The target is a YCII-related domain-containing protein from Candidatus Dojkabacteria bacterium.

Target sequence: MKKFLLLTIGFEQPTDEIMAEWMKWFESIQEQIVQQVGLQNGKLVLREGVSDLKMDADALTGYLVITAKDMDEALEIAKKCPMITSTKVYEMMENE

Starting nanobody sequence: EVQLVESGGGLVQAGGSLRLSCVASGITVSKHWMAWYRQPPGNERDWVATIYMMLIGYADSVKGRFTVSRDNAKNTLYLQMNSLEPEDTATYYCWDKQNDIWGQGTLVTVSS

Predicted structure:
């Protein structure tokens, strides 16, 4: 089993319906979740300065680390995510 | 048995701040759909904030002033309330939606 990083993109104030869709998705992959973390108070650091990151449709709102056999399985999991905007999927480099 | 116990309420002047706590037992707060509600005197319970995993929502009346958070080590849900107004006066409840369990409430009184 390999580890994959899923980056959840997009902020919208959730309704009860949206929350229930997320709960159903999390439950369906519960055994594969290694870590899940919400993100807030983001800052963008550039060579020329620092600015605040907005909680909008382009915001990185959270991440998950999941186990999956391969990228194809990780993508099938991510496709079922009730994402607001998008989900970025990366294979994590393993350390010995 | 699931139990939720709120604390941190009290009397505060307008413009002040309070942090409410909701200590949970029988569940893992970080994995449950948790919410804060409030009941103003003589009124129905109103939704304040919701947190589930990385999803957070706030009522329009409290956005920018209230922040919900969790401490997983203490299995505790928090509500940080800043810039309090007299209309924030209410009994505040935490709620576990998945078990439909409410705490006993903690009274917040905001004086002018």

All structures and binding effects described here are computed predictions, not laboratory measurements.

## Mutant 1

Met54→Gly and Gln98→Gly remove two binder side chains. Met54, in the CDR2 loop, rests against the target's Phe26, Gly62 and Leu64, while Gln98, in CDR3, meets its Met23.

The mutant scores far below the starting design, which remains the current lead. It cannot be placed reliably on the target. Lost hydrophobic contact and floppier loops are plausible causes, though neither mutation can be singled out.

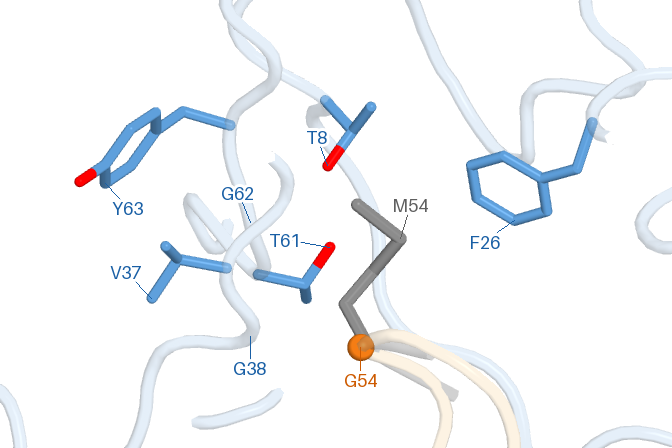
Met54→Gly overlaid on the earlier pose, with the old side chain gray, the new residue orange and target residues, including Phe26 and Gly62, blue. These views use one predicted model apiece and draw its polar contacts as dashes; the discussion ignores those that don't recur across predictions.

## Mutant 2

Ser30→Ala and Trp33→Met both lie in CDR1. Ser30 only grazes target Gln36, whereas Trp33 spreads across Asp16, Met19, Ala20 and Met23 on a target helix.

This pair scores below the current lead. Its binding position is uncertain, leaving no new contacts to interpret, but a flexible methionine probably cannot cover the helix as tryptophan's broad ring does.

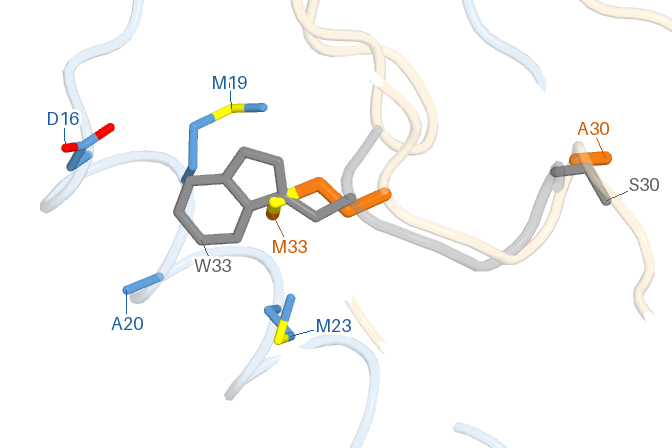
Trp33→Met and Ser30→Ala, with target Asp16, Met19, Ala20 and Met23.

## Mutant 3

Met53→Arg and Met54→Ile replace adjacent CDR2 methionines. Both touch target Phe26; the first also reaches the target's Gln36, and the second its Gly62 and Leu64.

Scoring far above the starting design, this mutant becomes the current lead. Arg53 keeps the old contacts and adds hydrogen bonds to target Gln30 and Gln36. Ile54 retains Phe26 and settles against the target's strand residues Thr8, Gln36, Val37 and Gly38. The backbone of binder Ser30 now bonds to Gln36, while Trp33 leaves target Ala20. Arginine's polar tip and isoleucine's branched shape may both help.

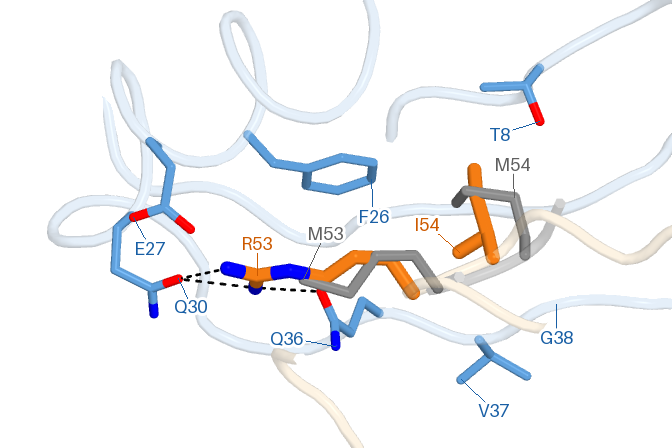
Met54→Ile and Met53→Arg, with target Thr8, Phe26, Gln30 and Gln36.

## Mutant 4

Thr50→Lys and Leu55→Ile in CDR2 accompany Lys97→Arg in CDR3. Leu55 lies against target Met19 and Trp22; Thr50 and Lys97 merely brush target Met19 and Asp16, respectively.

The combination scores above the current lead, and all three mutations carry forward. Lys50 forms a salt bridge with Asp16, hydrogen-bonds to the backbone of target Pro14, and rests along Pro14 and Met19. Ile55 adds Pro14 contact, Arg97 finds no stable partner, and Arg53 loses its bond to target Gln30. The new charge pairing is a likely contributor, although it is not tested alone.

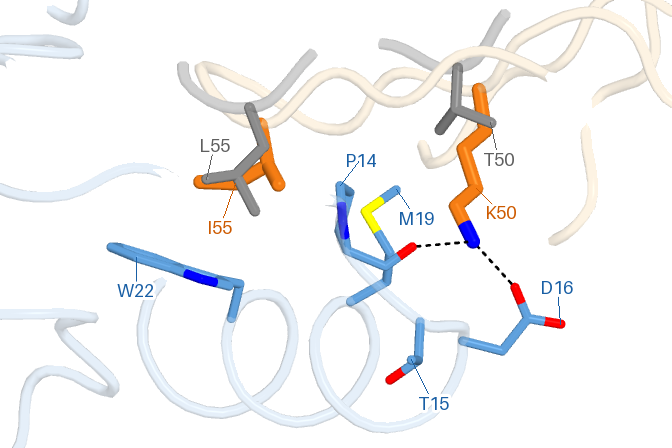
Leu55→Ile and Thr50→Lys, with target Pro14, Asp16, Met19 and Trp22.

## Mutant 5

Ile55→Trp and Gly57→Val add bulk to CDR2. Ile55 contacts the target's Pro14, Met19 and Trp22, and Gly57 skims its Gln13 and Pro14.

The result scores below the current lead. Trp55 additionally reaches target Phe11 and Val57 meets Pro14, but the binder shifts, separating Lys50 from Pro14 and breaking Ser30's bond to target Gln36. The added bulk seems to displace existing interactions.

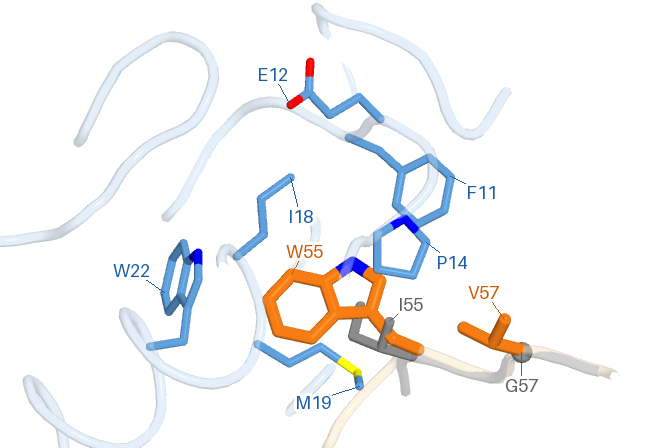
Ile55→Trp and Gly57→Val, with the old binder overlaid on the new pose beside target Phe11, Pro14 and Trp22.

## Mutant 6

Arg53→Lys changes a residue that touches target Phe26 and hydrogen-bonds to Gln36. Gly57→Pro stiffens the binder where it passes target Gln13 and Pro14.

This mutant scores far below the current lead. Lys53 keeps the packing without the hydrogen bond. Pro57 presses on target Pro14 and Met19, while Lys50 loses Pro14 and Ser30 loses its Gln36 bond. Preserving charge need not preserve hydrogen bonding, and proline may also distort the loop.

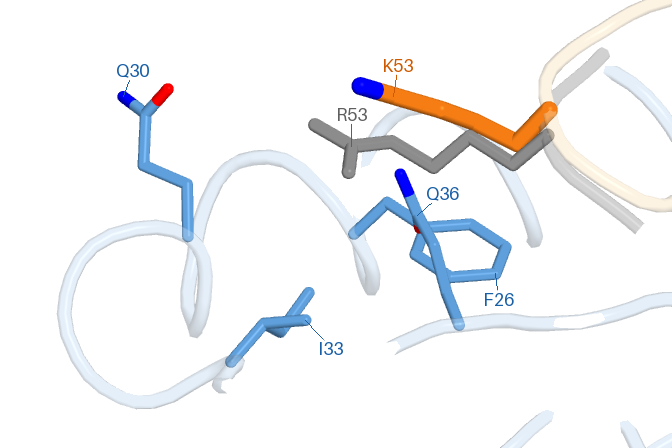
Arg53→Lys, with target Phe26, Gln30 and Gln36.

## Mutant 7

Tyr52→Leu removes a CDR2 ring lying over target Met19, Trp22, Met23 and Phe26. Ile54→His introduces polarity where isoleucine meets the target's Phe26, Gln36, Val37 and Gly38.

Together they score below the current lead. His54 hydrogen-bonds to target Thr8 and Gln36 but leaves Phe26 and Val37, and Leu52 loses Met19. Binder Ser30 and Arg53 both give up their Gln36 bonds. The new hydrogen bonds may not repay the cost of burying a polar ring.

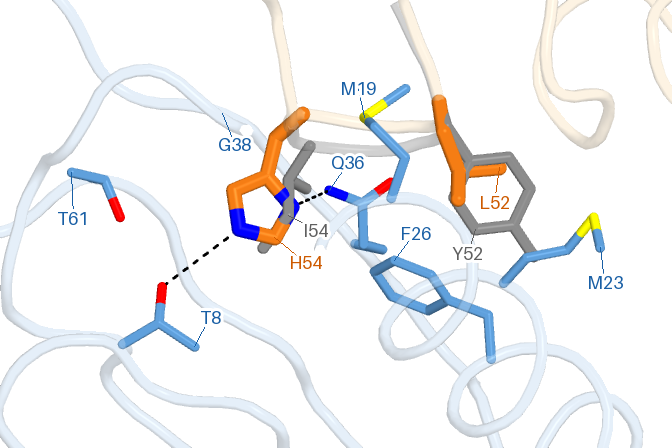
Ile54→His and Tyr52→Leu, with target Thr8, Met19, Phe26 and Gln36.

## Mutant 8

Tyr52→Val trims the same ring from the target helix, and Ile56→Phe enlarges a CDR2 residue that hardly reaches target Phe11 and Pro14.

The pair scores above the current lead and replaces it. Val52 retains target Met19 and Met23, while Phe56 engages the target's loop residues Phe11, Gln40 and Met55. Arg53 regains its bond to target Gln30, Ile54 reaches Trp22, and the binder's framework residue Thr67 hydrogen-bonds to target Asn41. The new ring plausibly fills an underused patch, and the smaller valine may let its neighbors settle.

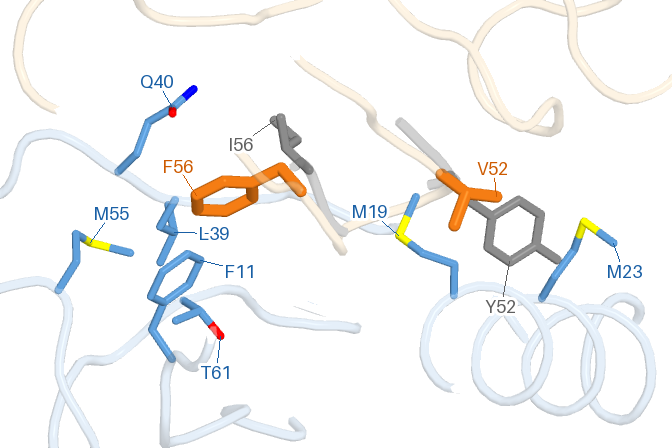
Tyr52→Val and Ile56→Phe, with target Phe11, Met19, Met23, Gln40 and Met55.

## Mutant 9

Here Ser30→Asn joins Ile55→Pro and Phe56→Ile. Ser30's backbone bonds to target Gln36, Ile55 covers target Pro14, Met19 and Trp22, and Phe56 occupies the loop patch.

The trio scores far below the current lead. Asn30 loses the bond, Pro55 loses Pro14, and Ile56 makes only glancing contacts. Ile54 also trades target Thr8 and Gln36 for Leu64. Emptying the patch while constraining the adjacent backbone probably unsettles CDR2.

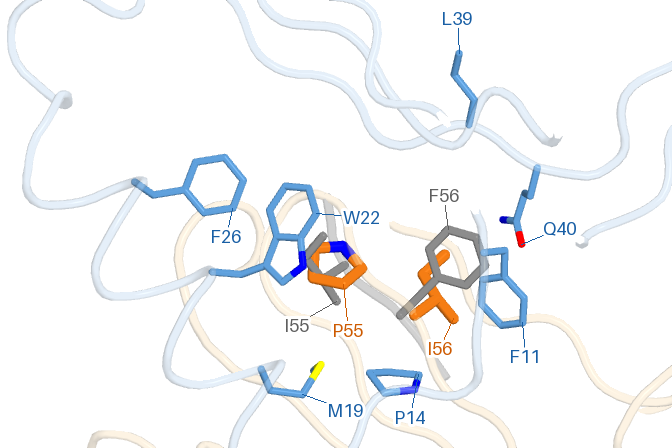
Phe56→Ile and Ile55→Pro, with target Phe11, Pro14, Trp22 and Gln40.

## Mutant 10

Ile54→Met and Ile55→Val keep both positions hydrophobic. Ile54 sits between the target's helix (Trp22, Phe26) and strands (Thr8, Gln36 to Gly38); Ile55 touches its Pro14, Met19 and Trp22.

The mutant scores below the current lead. Val55 keeps the same partners, but Met54 exchanges Gln36 and Gly38 for target Gly62 and Leu64, and Ser30's backbone bond disappears. This suggests that isoleucine's shape matters beyond its hydrophobicity.

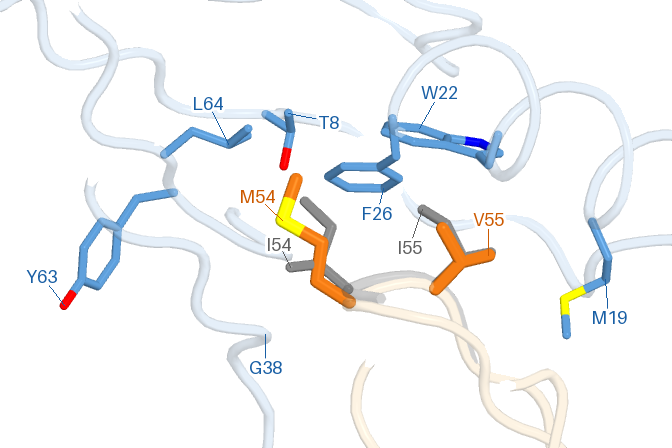
Ile54→Met and Ile55→Val, with target Thr8, Trp22, Phe26 and Leu64.

## Mutant 11

Ile54→Leu moves the branch point of the side chain between the target's helix and strands. Tyr58→Pro replaces a CDR2 residue that hydrogen-bonds to target Gln13 through its backbone and Gln40 through its side chain.

This design scores far below the current lead, and no dependable binding arrangement emerges. Proline lacks an amide hydrogen and restricts the backbone, so it could disrupt the Gln13 bond; leucine may also fit poorly.

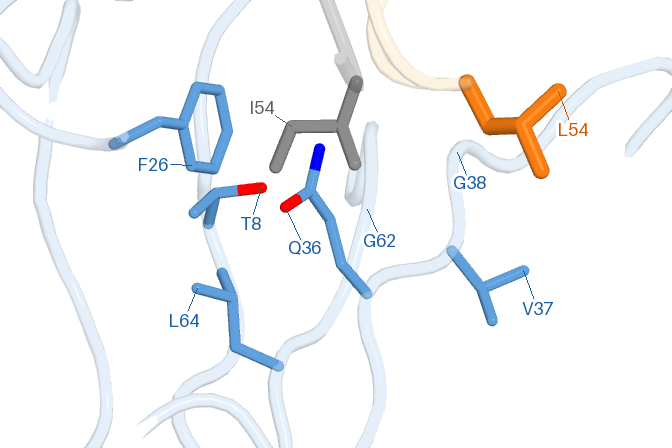
Ile54→Leu, with target Thr8, Phe26, Val37 and Gly38.

## Mutant 12

Lys31→Arg in CDR1 comes with Lys50→Tyr and Val52→Gly. Lys31 lightly contacts target Gln30, Lys50 holds target Pro14, Asp16 and Met19, and Val52 meets Met19 and Met23.

These mutations score far below the current lead. Arg31 stays peripheral, Tyr50 offers only a hydrogen bond to Asp16, and Gly52 scarcely reaches Met19. Ile55 and Phe56 lose target Pro14 and Phe11, respectively. Losing both charge pairing and helix packing likely explains the drop.

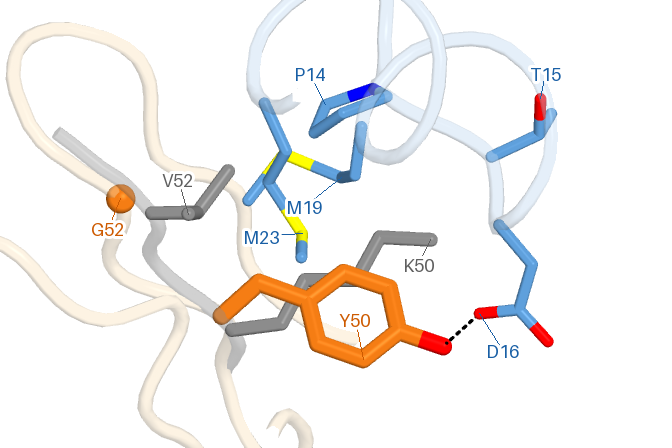
Lys50→Tyr and Val52→Gly, with target Pro14, Asp16, Met19 and Met23.

## Mutant 13

Lys50→Val removes the charge facing target Asp16 and Pro14, while Gly57→Asn adds a side chain beside target Gln13 and Pro14.

Against the current lead, it scores far below. Val50 touches only target Met19. Asn57 leans on Gln13 and Pro14, but Tyr58 loses its backbone bond and Ile54 loses target Thr8 and Trp22. Binder Arg97 takes over the Asp16 salt bridge, apparently without making up for the looser CDR2.

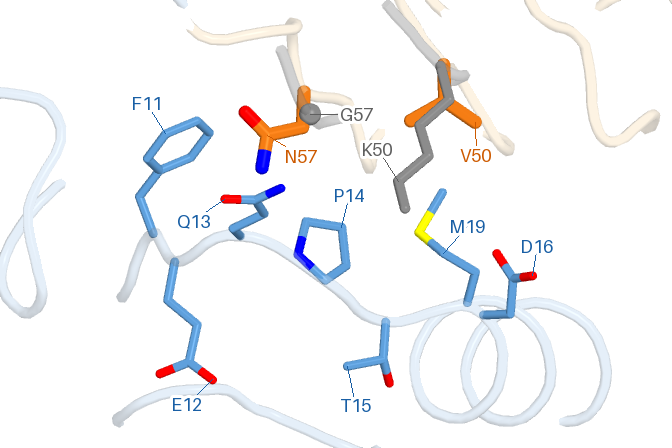
Lys50→Val and Gly57→Asn, with target Gln13, Pro14, Asp16 and Met19.

## Mutant 14

Lys50→Thr restores the original residue in place of target Asp16's partner. Tyr58→Lys changes the residue bonded to target Gln13 and Gln40.

The mutant scores far below the current lead. Thr50 retains only target Met19, Lys58 keeps only the backbone bond, and Ile54 and Phe56 both shed contacts. Arg97 again pairs with Asp16. The repeated pattern suggests that Lys50 helps position CDR2, a job that a salt bridge from CDR3 cannot do.

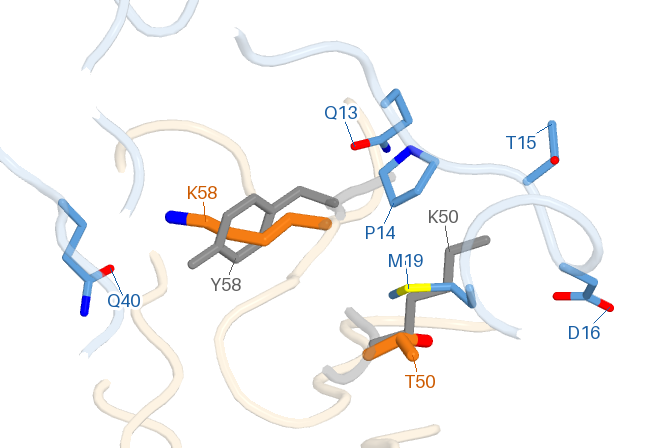
Lys50→Thr and Tyr58→Lys, with target Gln13, Asp16, Met19 and Gln40.

## Mutant 15

Ile54→Val and Phe56→Ile shrink two hydrophobic residues, one between the target's helix and strands, the other against its Phe11, Gln40 and Met55.

The smaller pair scores far below the current lead. Val54 reaches only target Val37 and Gly38, and Ile56 just skims Phe11 and Pro14. Binder Tyr58 and Thr67 lose their links to the target's Gln40–Asn41 loop. Both replacements appear too short for their sites.

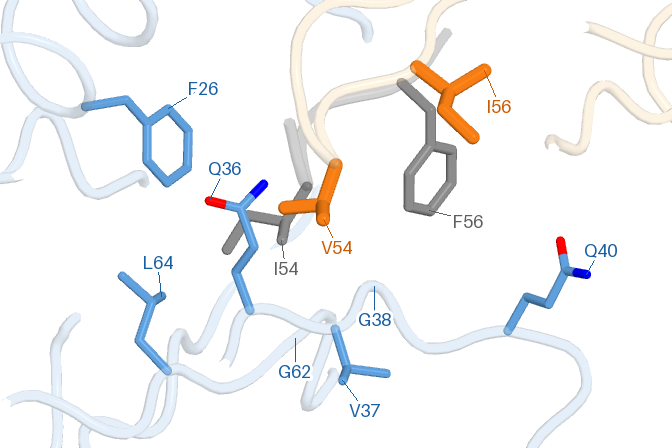
Ile54→Val and Phe56→Ile, with target Phe26, Val37, Gly38 and Gln40.

## Mutant 16

Lys50→Arg preserves the charge beside target Pro14, Asp16 and Met19. Phe56→Tyr adds a hydroxyl to the ring touching target Phe11, Gln40 and Met55.

This mutant scores below the current lead. Arg50 keeps the salt bridge and hydrogen bond but no longer rests on Pro14. Tyr56 keeps its partners and adds a bond to the backbone of target Leu39. The contacts offer no clear explanation for the decline.

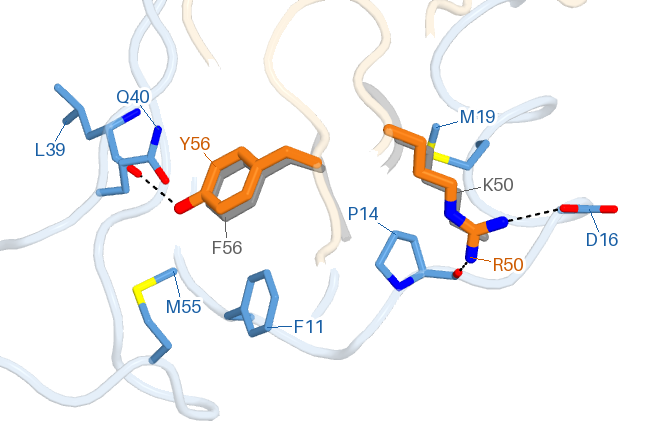
Phe56→Tyr and Lys50→Arg, with target Phe11, Pro14, Asp16 and Leu39.

## Mutant 17

Phe56→Leu replaces the ring on target Phe11, Gln40 and Met55, and Gly57→Asn enlarges the residue passing target Gln13 and Pro14.

The outcome is a score below the current lead's. Leu56 leaves the patch. Asn57 hydrogen-bonds to Gln13 and the Pro14 backbone, and binder Lys63 also bonds to Gln13, yet Lys50 loses Pro14. Asparagine may compete with Lys50, and the new bonds seem not to offset the lost packing.

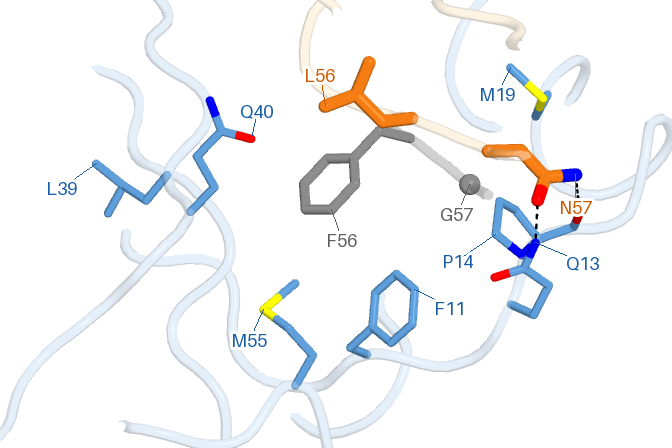
Phe56→Leu and Gly57→Asn, with target Phe11, Gln13, Pro14 and Met55.

## Mutant 18

Ser30→Gln and Arg53→Ser alter two binder residues bonded to target Gln36. Arg53 also bonds to target Gln30 and lies along Phe26.

The design scores below the current lead. The binder's new glutamine touches Gln36 without the backbone bond. Ser53 keeps Phe26 and the Gln36 bond but misses target Gln30, and Thr67 releases target Asn41. Arginine's longer reach probably matters.

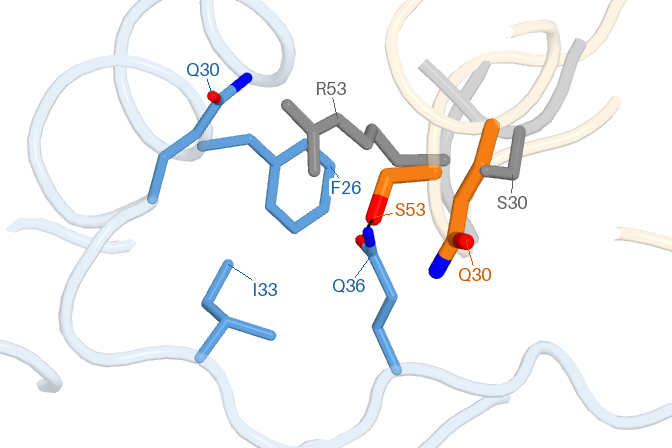
Arg53→Ser and Ser30→Gln, with target Phe26, Gln30 and Gln36.

## Mutant 19

Ser30→Leu and Tyr58→Thr change residues whose backbones bond to target Gln36 and Gln13, respectively. Tyr58's side chain also bonds to target Gln40.

The mutant scores about level with the current lead, which is retained. Leu30 substitutes packing for the Gln36 bond, and Thr58 keeps only the backbone bond. Phe56 and Thr67 stop resting on Gln40, and Ile54 on target Thr8. These interactions may be dispensable, or leucine's packing may compensate.

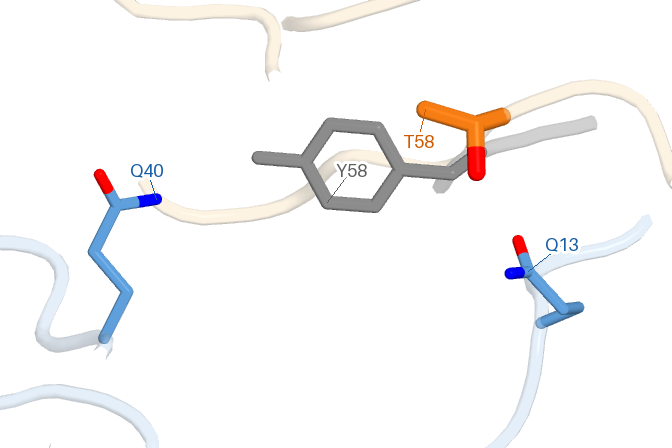
Tyr58→Thr, with target Gln13 and Gln40.

## What the predictions favor

The best design is mutant 8, which scores far above the start and has a confidently predicted interface. It carries Thr50→Lys, Tyr52→Val, Met53→Arg, Met54→Ile, Leu55→Ile, Ile56→Phe and Lys97→Arg.

Final sequence: EVQLVESGGGLVQAGGSLRLSCVASGITVSKHWMAWYRQPPGNERDWVAKIVRIIFGYADSVKGRFTVSRDNAKNTLYLQMNSLEPEDTATYYCWDRQNDIWGQGTLVTVSS

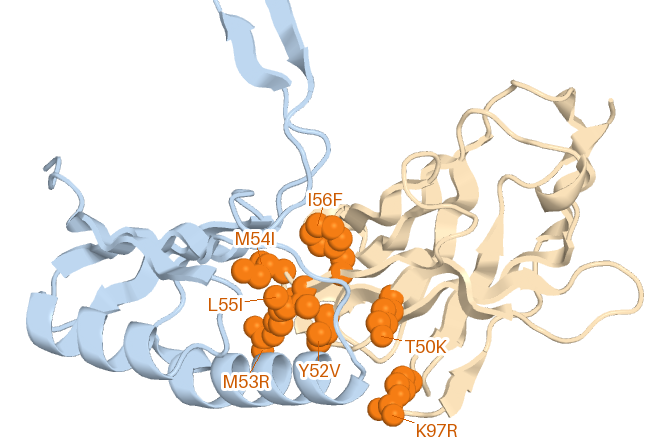
The final complex, with the target pale blue, the binder pale orange and side chains that differ from the start as orange spheres.

CDR2 carries most of the modelled interface, though each position's role is inferred from mutations made in combination. For polar contacts, the predictions favor lysine at binder position 50, joining target Asp16 and Pro14, and arginine at 53, spanning target Gln30 and Gln36.

For packing, they favor valine at 52 and isoleucine at 55 against the target helix, isoleucine at 54 between helix and strands, and phenylalanine at 56 against target Phe11, Gln40 and Met55. Binder Trp33 covers more of the helix, while framework Thr67 and Val68 bond to the Gln40–Asn41 loop. Position 57 is best left as glycine, whereas 30 and 58 appear more tolerant.

The predictions disfavor proline in this stretch of CDR2, smaller side chains at 54 and 56, added bulk at 55 and 57, and loss of the charge at 50. They also give little reason to add hydrogen bonds at the expense of well-fitted hydrophobic contacts.